# Mutating an antibody Fv against a Paenibacillus peoriae protein

The target was a stalk domain-containing protein from Paenibacillus peoriae.

Target sequence: MQIIRSAIMVPLRVTVNPLNFKVQVGNEKETIVLDNGLVTTTLTIGTNNYYVQSSHAIGMSTPTKLSAAPTITKGNVYVPVEMYNILYSESACRI

Starting heavy (HC) and light (LC) variable domains, each numbered sequentially: VH: EVQLVESGGGLVQPGGSLRLSCAASGFTVSDSFNHWVRQAPGKGLEWVARILVNLGWINYADSVKGRFTISADTSKNTAYLQMNSLRAEDTAVYYCARQPDDSTLRRLDYWGQGTLVTVSS VL: DIQMTQSPSSLSASVGDRVTITCRASQDISDKLAWYQQKPGKAPKLLIYSADTLESGVPSRFSGSGSGTDFTLTISSLQPEDFATYYCQQTKDVRLTFGQGTKVEIK

Here is the predicted structure of the unmutated complex.
Amino acid sequence: MQIIRSAIMVPLRVTVNPLNFKVQVGNEKETIVLDNGLVTTTLTIGTNNYYVQSSHAIGMSTPTKLSAAPTITKGNVYVPVEMYNILYSESACRI
Amino acid sequence: EVQLVESGGGLVQPGGSLRLSCAASGFTVSDSFNHWVRQAPGKGLEWVARILVNLGWINYADSVKGRFTISADTSKNTAYLQMNSLRAEDTAVYYCARQPDDSTLRRLDYWGQGTLVTVSS
Amino acid sequence: DIQMTQSPSSLSASVGDRVTITCRASQDISDKLAWYQQKPGKAPKLLIYSADTLESGVPSRFSGSGSGTDFTLTISSLQPEDFATYYCQQTKDVRLTFGQGTKVEIK
Repeated sequence: MQIIRSAIMVPLRVTVNPLNFKVQVGNEKETIVLDNGLVTTTLTIGTNNYYVQSSHAIGMSTPTKLSAAPTITKGNVYVPVEMYNILYSESACRI
Repeated sequence: EVQLVESGGGLVQPGGSLRLSCAASGFTVSDSFNHWVRQAPGKGLEWVARILVNLGWINYADSVKGRFTISADTSKNTAYLQMNSLRAEDTAVYYCARQPDDSTLRRLDYWGQGTLVTVSS
Repeated sequence: DIQMTQSPSSLSASVGDRVTITCRASQDISDKLAWYQQKPGKAPKLLIYSADTLESGVPSRFSGSGSGTDFTLTISSLQPEDFATYYCQQTKDVRLTFGQGTKVEIK
């Protein structure tokens, strides 16, 4: 756990594994795409804009801001702790 | 103390191959980005490639894409640059450099001493 | 790729002089800029990152300023050990690019 400017940061895998997200890494612009068949989201390291939408959506999503941007520490991705609740809520609405 | 030590430079003919090594100490090579930067004699700095092992992020400069391959062996704490189809314009001192794990700043805080690669007939 | 253009390419100065080197990016890079010093036969050494943050162990006579596209490295009182070549580097894009360098020579 890390604290960055009042944000509590947790490892990405801790956030997404309980919700069965597949993790796909993008080399360009240091992006990570999460998809569990119901919800997809895109993380850009250092950018506090999270694109969360239905996996079947067509068109552009509206970015969501959280308490901090995704970061890397010792080669691992960290996200704000509240990301779990957003991903869980969006996944539950799609069931 | 963070250190990077390059090796494997030498004289090679055009079309030849060479593998450079970057032995790291004072940090774990998988915890940070490793970069190769080269400098032709009397010229400026040119970025070549980078790798972050844990996420599989690898990028190349256009001038070397398809000919060079960056890799790392975490058990030896060493990064590598495999250089194939070498050309005269690849002649340079090759530096290994570290980008620290505070990911949003792509500064190079530690550099090795460099290893010279000469591509000549 | 983001192009970095340094000015001047070289300059001559005396010990004690105030030296100013500029760097221009081809697009807005916010404060994502680093400065390096390189002496002959040696690897570059990081001086400044985030445009104005001094790396640990770098003398306070070095300072950086700028944001967006225009950046400046200043040496407030040049010392004998400061005769070197200086490079700027944008730190915004994953594909790193450097300025062409500025050689600071003794007058």

All structures and binding effects described here were computed, and none was measured.

## Round 1: HC R50Y

Tyrosine replaced HC R50, a CDR-H2 residue that lay against target E30 and formed a salt bridge with it. The mutation was predicted to destabilize the complex. The variant could not be placed reliably on the target, but in this setting a neutral ring probably failed to make up for the lost charge pair.

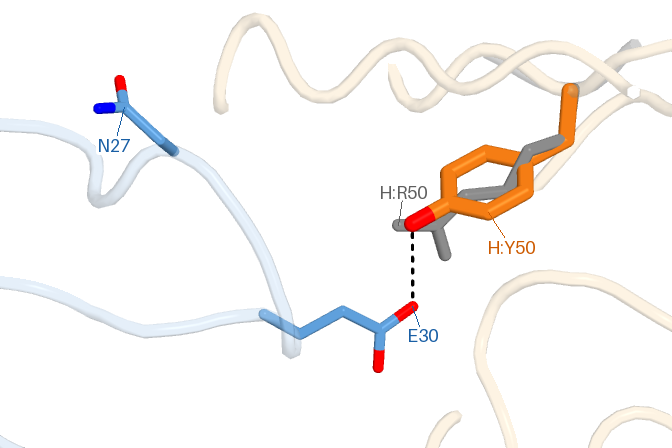
HC R50Y is shown near target N27 and E30, with the old side chain gray, the new one orange and target residues blue. In every panel, a dashed line is a polar contact in that particular model; the discussion ignores those that don't recur across predictions.

## Round 2: HC D101F

In CDR-H3, HC D101 rested on target T73 and K74 and hydrogen-bonded to the K74 backbone. When it became phenylalanine, predicted affinity fell. No dependable binding geometry emerged. Phenylalanine has no side-chain group for that hydrogen bond, and it may also have been too bulky beside the target loop.

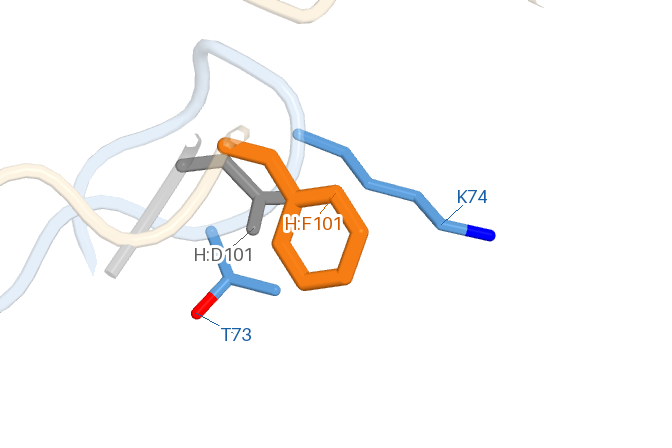
HC D101F is shown with target T73 and K74.

## Round 3: HC R50L

Leucine took the place of HC R50, the salt-bridge partner of target E30. Predicted binding trailed that of the working design, which was still the starting Fv. The new contacts were uncertain, but an aliphatic side chain offers a carboxylate neither a countercharge nor a hydrogen bond, which likely explained the decline.

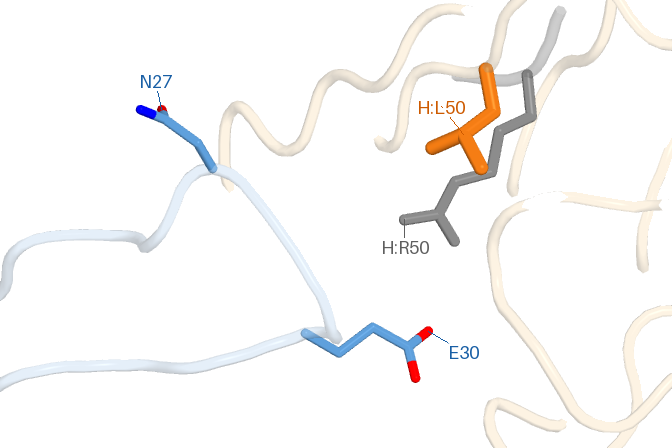
HC R50L is shown with target N27 and E30.

## Round 4: HC S103L

HC S103 in CDR-H3 only grazed target E30, I45, T71 and I72. Bearing leucine there, the Fv was expected to bind less strongly. Its position on the target was unresolved. Although hydrophobic partners lay nearby, a projecting leucine may not have fitted the available space or the shape of the loop.

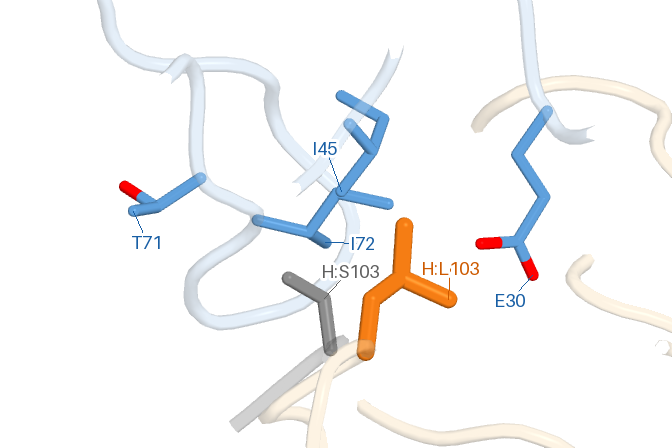
HC S103L is overlaid on the earlier design's pose beside target E30, I45, T71 and I72.

## Round 5: HC D31R

Arginine reversed the charge of HC D31, a CDR-H1 residue that touched target K74 and shared a backbone hydrogen bond with target G75. The mutation left the computed stability of the complex about the same and was not kept.

Both contacts survived, and HC N59 gained a hydrogen bond to the backbone of target N27. Charge seemed to matter little at HC position 31, plausibly because its hydrogen bond used only main-chain atoms.

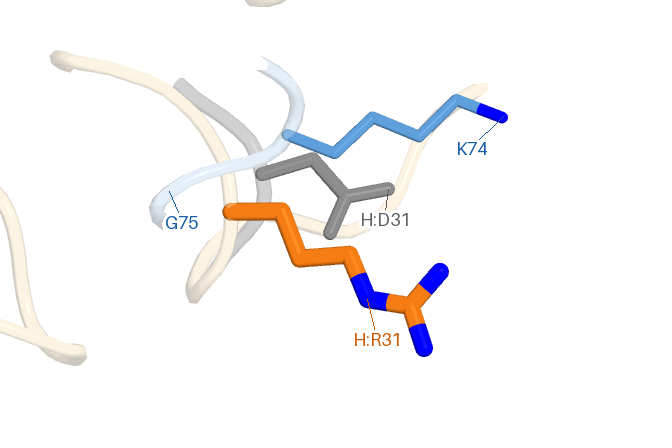
HC D31R is shown with target K74 and G75.

## Round 6: HC L55F

HC L55 in CDR-H2, which leaned on target V77, was enlarged to phenylalanine. Predicted affinity held roughly steady, and the working design retained leucine.

The ring reached target I32 and N76 as well as V77. Elsewhere, HC F33 met target E30, while HC N54 and W57 gained hydrogen bonds to the target backbone at G75 and T31, respectively. The site apparently tolerated a larger hydrophobe, though the contacts did not explain why it brought no gain.

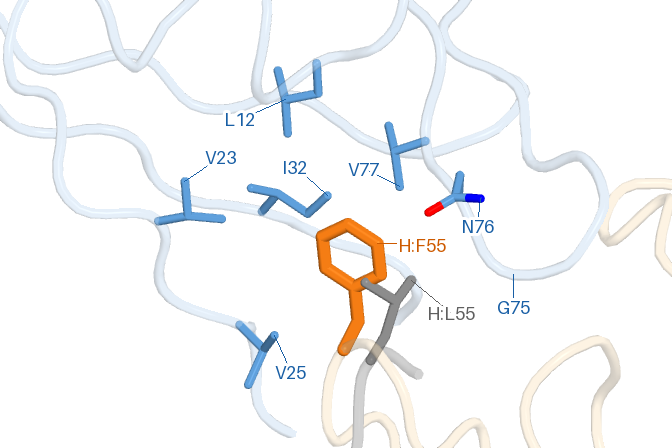
HC L55F is shown among target residues including I32, N76 and V77.

## Round 7: HC D101N

Asparagine replaced HC D101, which contacted target T73 and K74 and bonded to the latter's backbone. Modelled binding fell short of that of the working design, and the variant had no well-defined placement. Because the two side chains are similar in size, the amide's different hydrogen-bonding pattern may have suited this spot poorly.

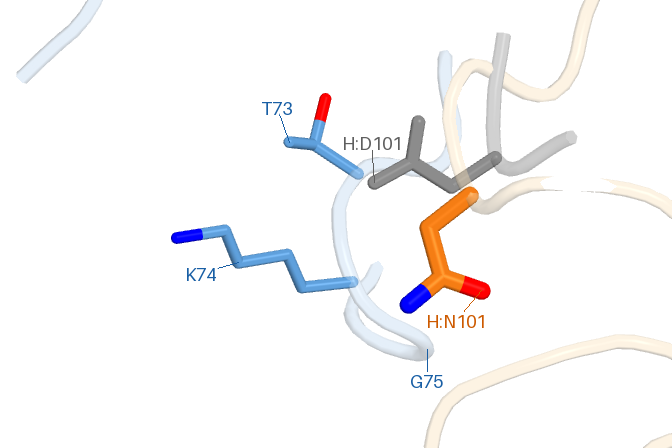
HC D101N is shown with target T73, K74 and G75.

## Round 8: HC N54L/W57I/D101W/R106K

Four residues changed together. HC N54 had touched target G75, HC D101 had engaged target T73 and K74, and HC R106 had formed a salt bridge with target E30. HC W57 had covered target V25, N27, E30, I32, I45 and I72 while hydrogen-bonding to the G26 backbone.

With these mutations, the Fv was predicted to bind less strongly. No trustworthy structure resulted. Removal of the broad ring at HC position 57 and added bulk at 101 were plausible causes, but neither was isolated here.

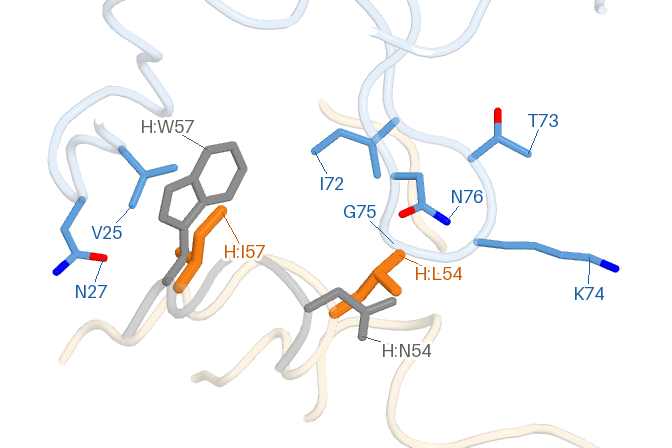
HC W57I and N54L are overlaid on the earlier design's pose near target V25, N27, I72 and G75.

## Round 9: HC D31E/N59M/D101S/S103P

Of the residues mutated, HC D31 had contacted target K74 and G75, and HC D101 target T73 and K74. HC N59 had only brushed target N27 and E28, as HC S103 had target E30, I45, T71 and I72. The combination was predicted to stabilize the complex and became the working design.

HC E31 preserved the aspartate's contacts, and HC S101 kept the hydrogen bond to the target K74 backbone without the former packing. HC M59 settled against target N27 and E28, and HC P103 against target I45. HC R50 and N54 gained hydrogen bonds to the backbones of target N27 and G75, respectively, and LC V94 reached target E28. Packing was lost between HC F33 and target I72, HC R50 and target E30, and HC W57 and target I45.

Methionine's reach and proline's stiffening of CDR-H3 may have helped, although no single mutation could be credited.

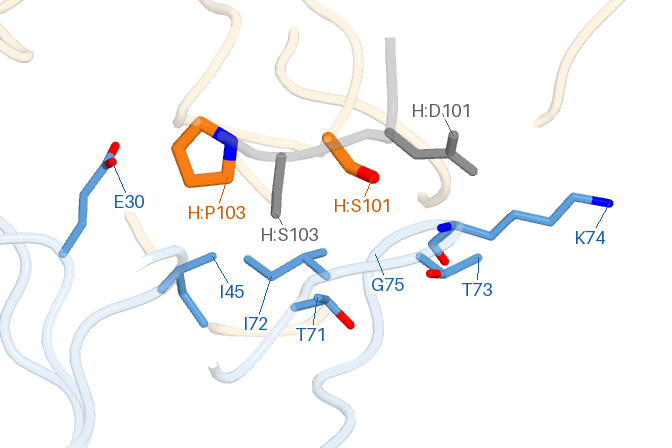
HC D101S and S103P are shown with target E30, I45 and T71 through G75.

## Round 10: HC R50Y

Tyrosine again replaced HC R50, which now hydrogen-bonded to the target N27 backbone besides pairing with target E30. Predicted affinity rose, and the mutation was carried forward.

HC Y50 lay against target E30 and hydrogen-bonded to it. The bond to the target G75 backbone passed from HC N54 to HC S101, HC T104 gained contact with target I45, and HC W57 lost its packing with target N27 and I72. The same mutation had been unfavorable in round 1, so the round 9 changes had presumably created a setting in which the phenol could serve E30 well.

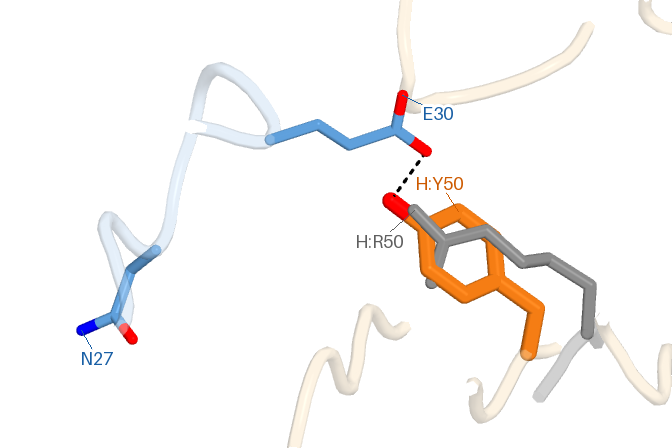
HC R50Y is shown with target N27 and E30.

## Round 11: HC L55R

HC L55, still resting on target V77, became arginine. Computed binding lagged far behind that of the working design, and the bound arrangement was unclear. Since phenylalanine had been tolerated earlier, the likely problem was the cost of pressing a charge against a nonpolar surface, more than size.

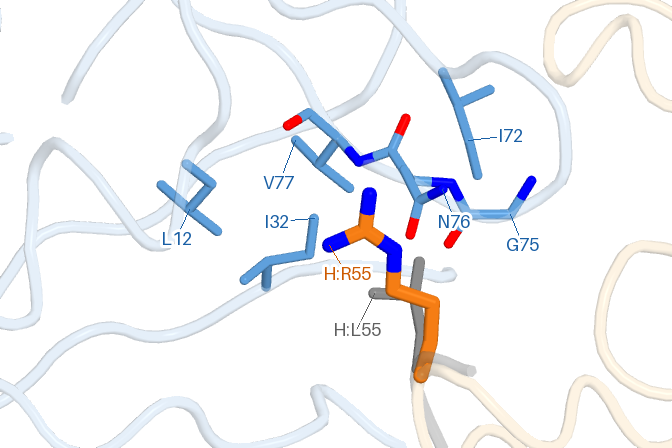
HC L55R is overlaid on the earlier design's pose near target L12, I32, I72 and V77.

## Round 12: HC F33Y/L55V/W57F and LC E55Q

Before these mutations, HC F33 touched target E30 and HC L55 touched target V77. HC W57 lay across target V25, E30, T31 and I32 and bonded to the T31 backbone, whereas LC E55 made no lasting target contact. Bearing all four changes, the Fv was predicted to bind more strongly and became the working design.

HC Y33 added a hydrogen bond to target E30, and HC V55 stayed on target V77. HC F57 gave up the indole's hydrogen bond but covered target V25, E30, I32, I45 and I72. LC Q55 remained out of steady contact. HC L52 and P103 gained packing with target I72, and HC M59 shifted from target E28 to K29, while HC E31 lost its bond to target G75 and HC N54 its packing there.

The added hydroxyl and a better-seated ring were reasonable explanations, but their effects were not separated.

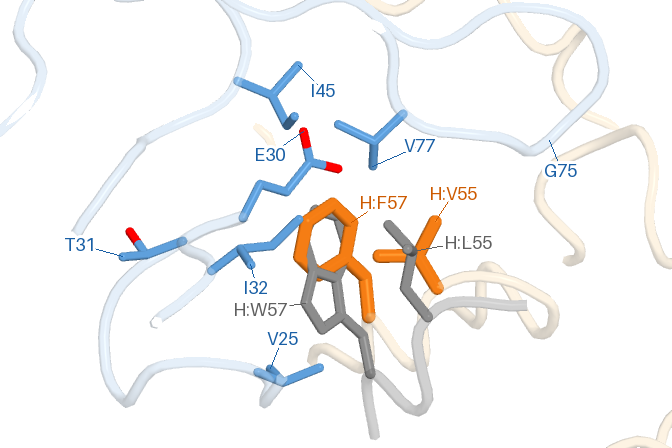
HC W57F and L55V are shown with target residues including V25, E30, I32, I45 and V77.

## Round 13: HC F57S

Serine replaced HC F57, whose ring spanned target V25, E30, I32, I45 and I72. The mutation was predicted to destabilize the complex greatly and was dropped. No convincing pose was found. A small polar side chain probably left this largely hydrophobic patch uncovered.

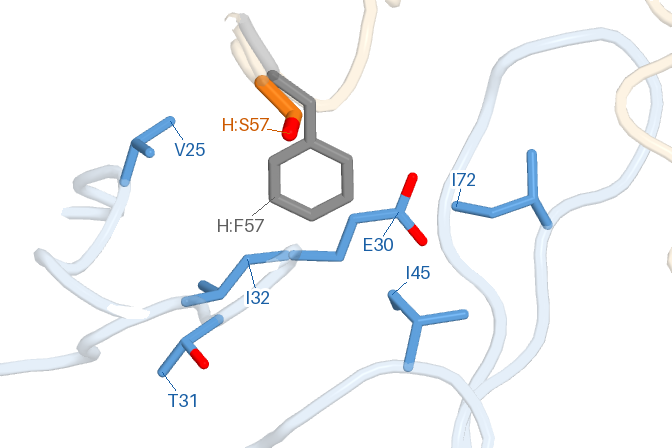
HC F57S is overlaid on the earlier design's pose near target V25, E30, I32, I45 and I72.

## Round 14: HC D102G

HC D102 in CDR-H3, which made only glancing contact with target I72, was reduced to glycine. Modelled affinity rose, and the mutation entered the working design.

HC G102 formed a main-chain hydrogen bond with the backbone of target I72, a strand residue. HC Y33 and S101 also closed against I72 as HC P103 left it, and HC E31 regained its backbone bond to target G75. Glycine's small size and conformational freedom probably let the loop approach the strand.

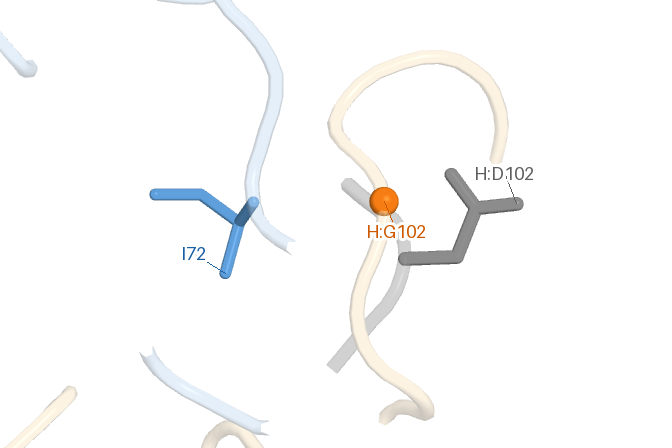
HC D102G is shown with target I72.

## Round 15: HC Y50H/N54T/F57H/R106H

Among the residues replaced, HC Y50 and R106 had held target E30 by a hydrogen bond and a salt bridge, respectively. HC F57 had covered target V25, E30, I32 and I45, and HC N54 had skimmed target K74, G75 and N76. Predicted binding trailed that of the working design by a wide margin, and the set was discarded.

The variant's contacts could not be assigned. Histidine is shorter than tyrosine or arginine, mostly uncharged, and more polar than phenylalanine, so both E30 recognition and hydrophobic packing may have suffered.

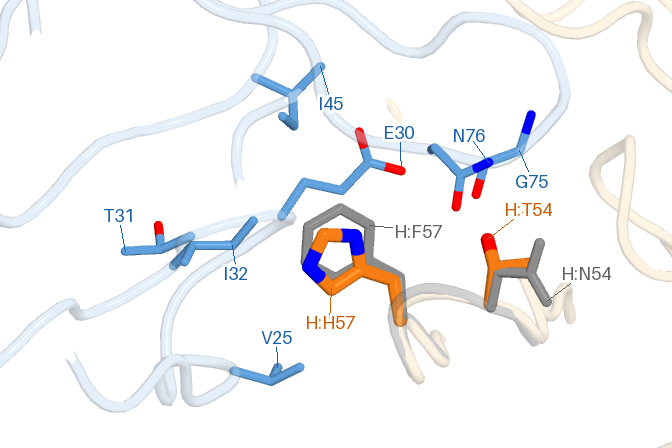
HC F57H and N54T are overlaid on the earlier design's pose near target V25, E30, I32, I45, G75 and N76.

## The resulting design

The best design was that of round 14, which was predicted to bind far better than the starting Fv. It carried HC D31E/F33Y/R50Y/L55V/W57F/N59M/D101S/D102G/S103P and LC E55Q.

Final sequences: VH: EVQLVESGGGLVQPGGSLRLSCAASGFTVSESYNHWVRQAPGKGLEWVAYILVNVGFIMYADSVKGRFTISADTSKNTAYLQMNSLRAEDTAVYYCARQPSGPTLRRLDYWGQGTLVTVSS VL: DIQMTQSPSSLSASVGDRVTITCRASQDISDKLAWYQQKPGKAPKLLIYSADTLQSGVPSRFSGSGSGTDFTLTISSLQPEDFATYYCQQTKDVRLTFGQGTKVEIK

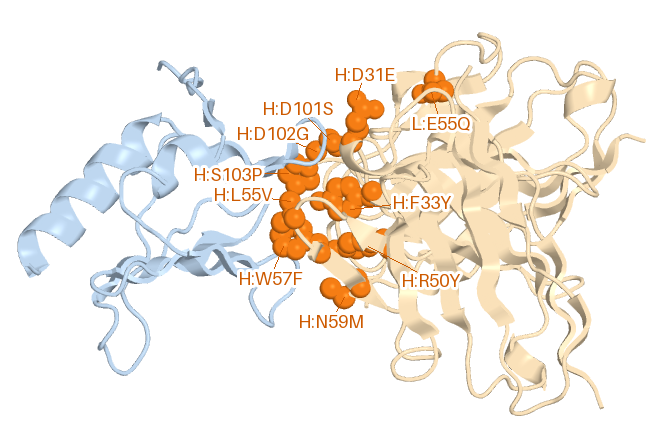
The whole final complex is shown with the target pale blue, the binder pale orange and side chains that differ from the start as orange spheres.

## What the target asked of a binder

The predictions favored surrounding target E30 with polar partners, in the end HC Y33, Y50 and the charged R106. Tyrosine outperformed arginine at HC position 50 only after other mutations were in place. Next to E30, target K29 was met by HC M59, LC V94 and a salt bridge from LC D93, despite the like charge of nearby LC R95.

On the nonpolar surface, the models preferred a hydrophobic aromatic ring at HC position 57, over target V25, I32 and I45. They accepted hydrophobes of several sizes at HC position 55, against target V77.

Along target T71 to G75, they favored compact CDR-H3 residues, with HC S101 and G102 bonding to the backbone and HC P103 packing beside them. HC position 31 contributed through its main chain and tolerated either charge.

The predictions argued against arginine at HC position 55 and serine at 57 most strongly. In the starting background, they also disfavored leucine at HC position 50 or 103, and phenylalanine or asparagine at 101.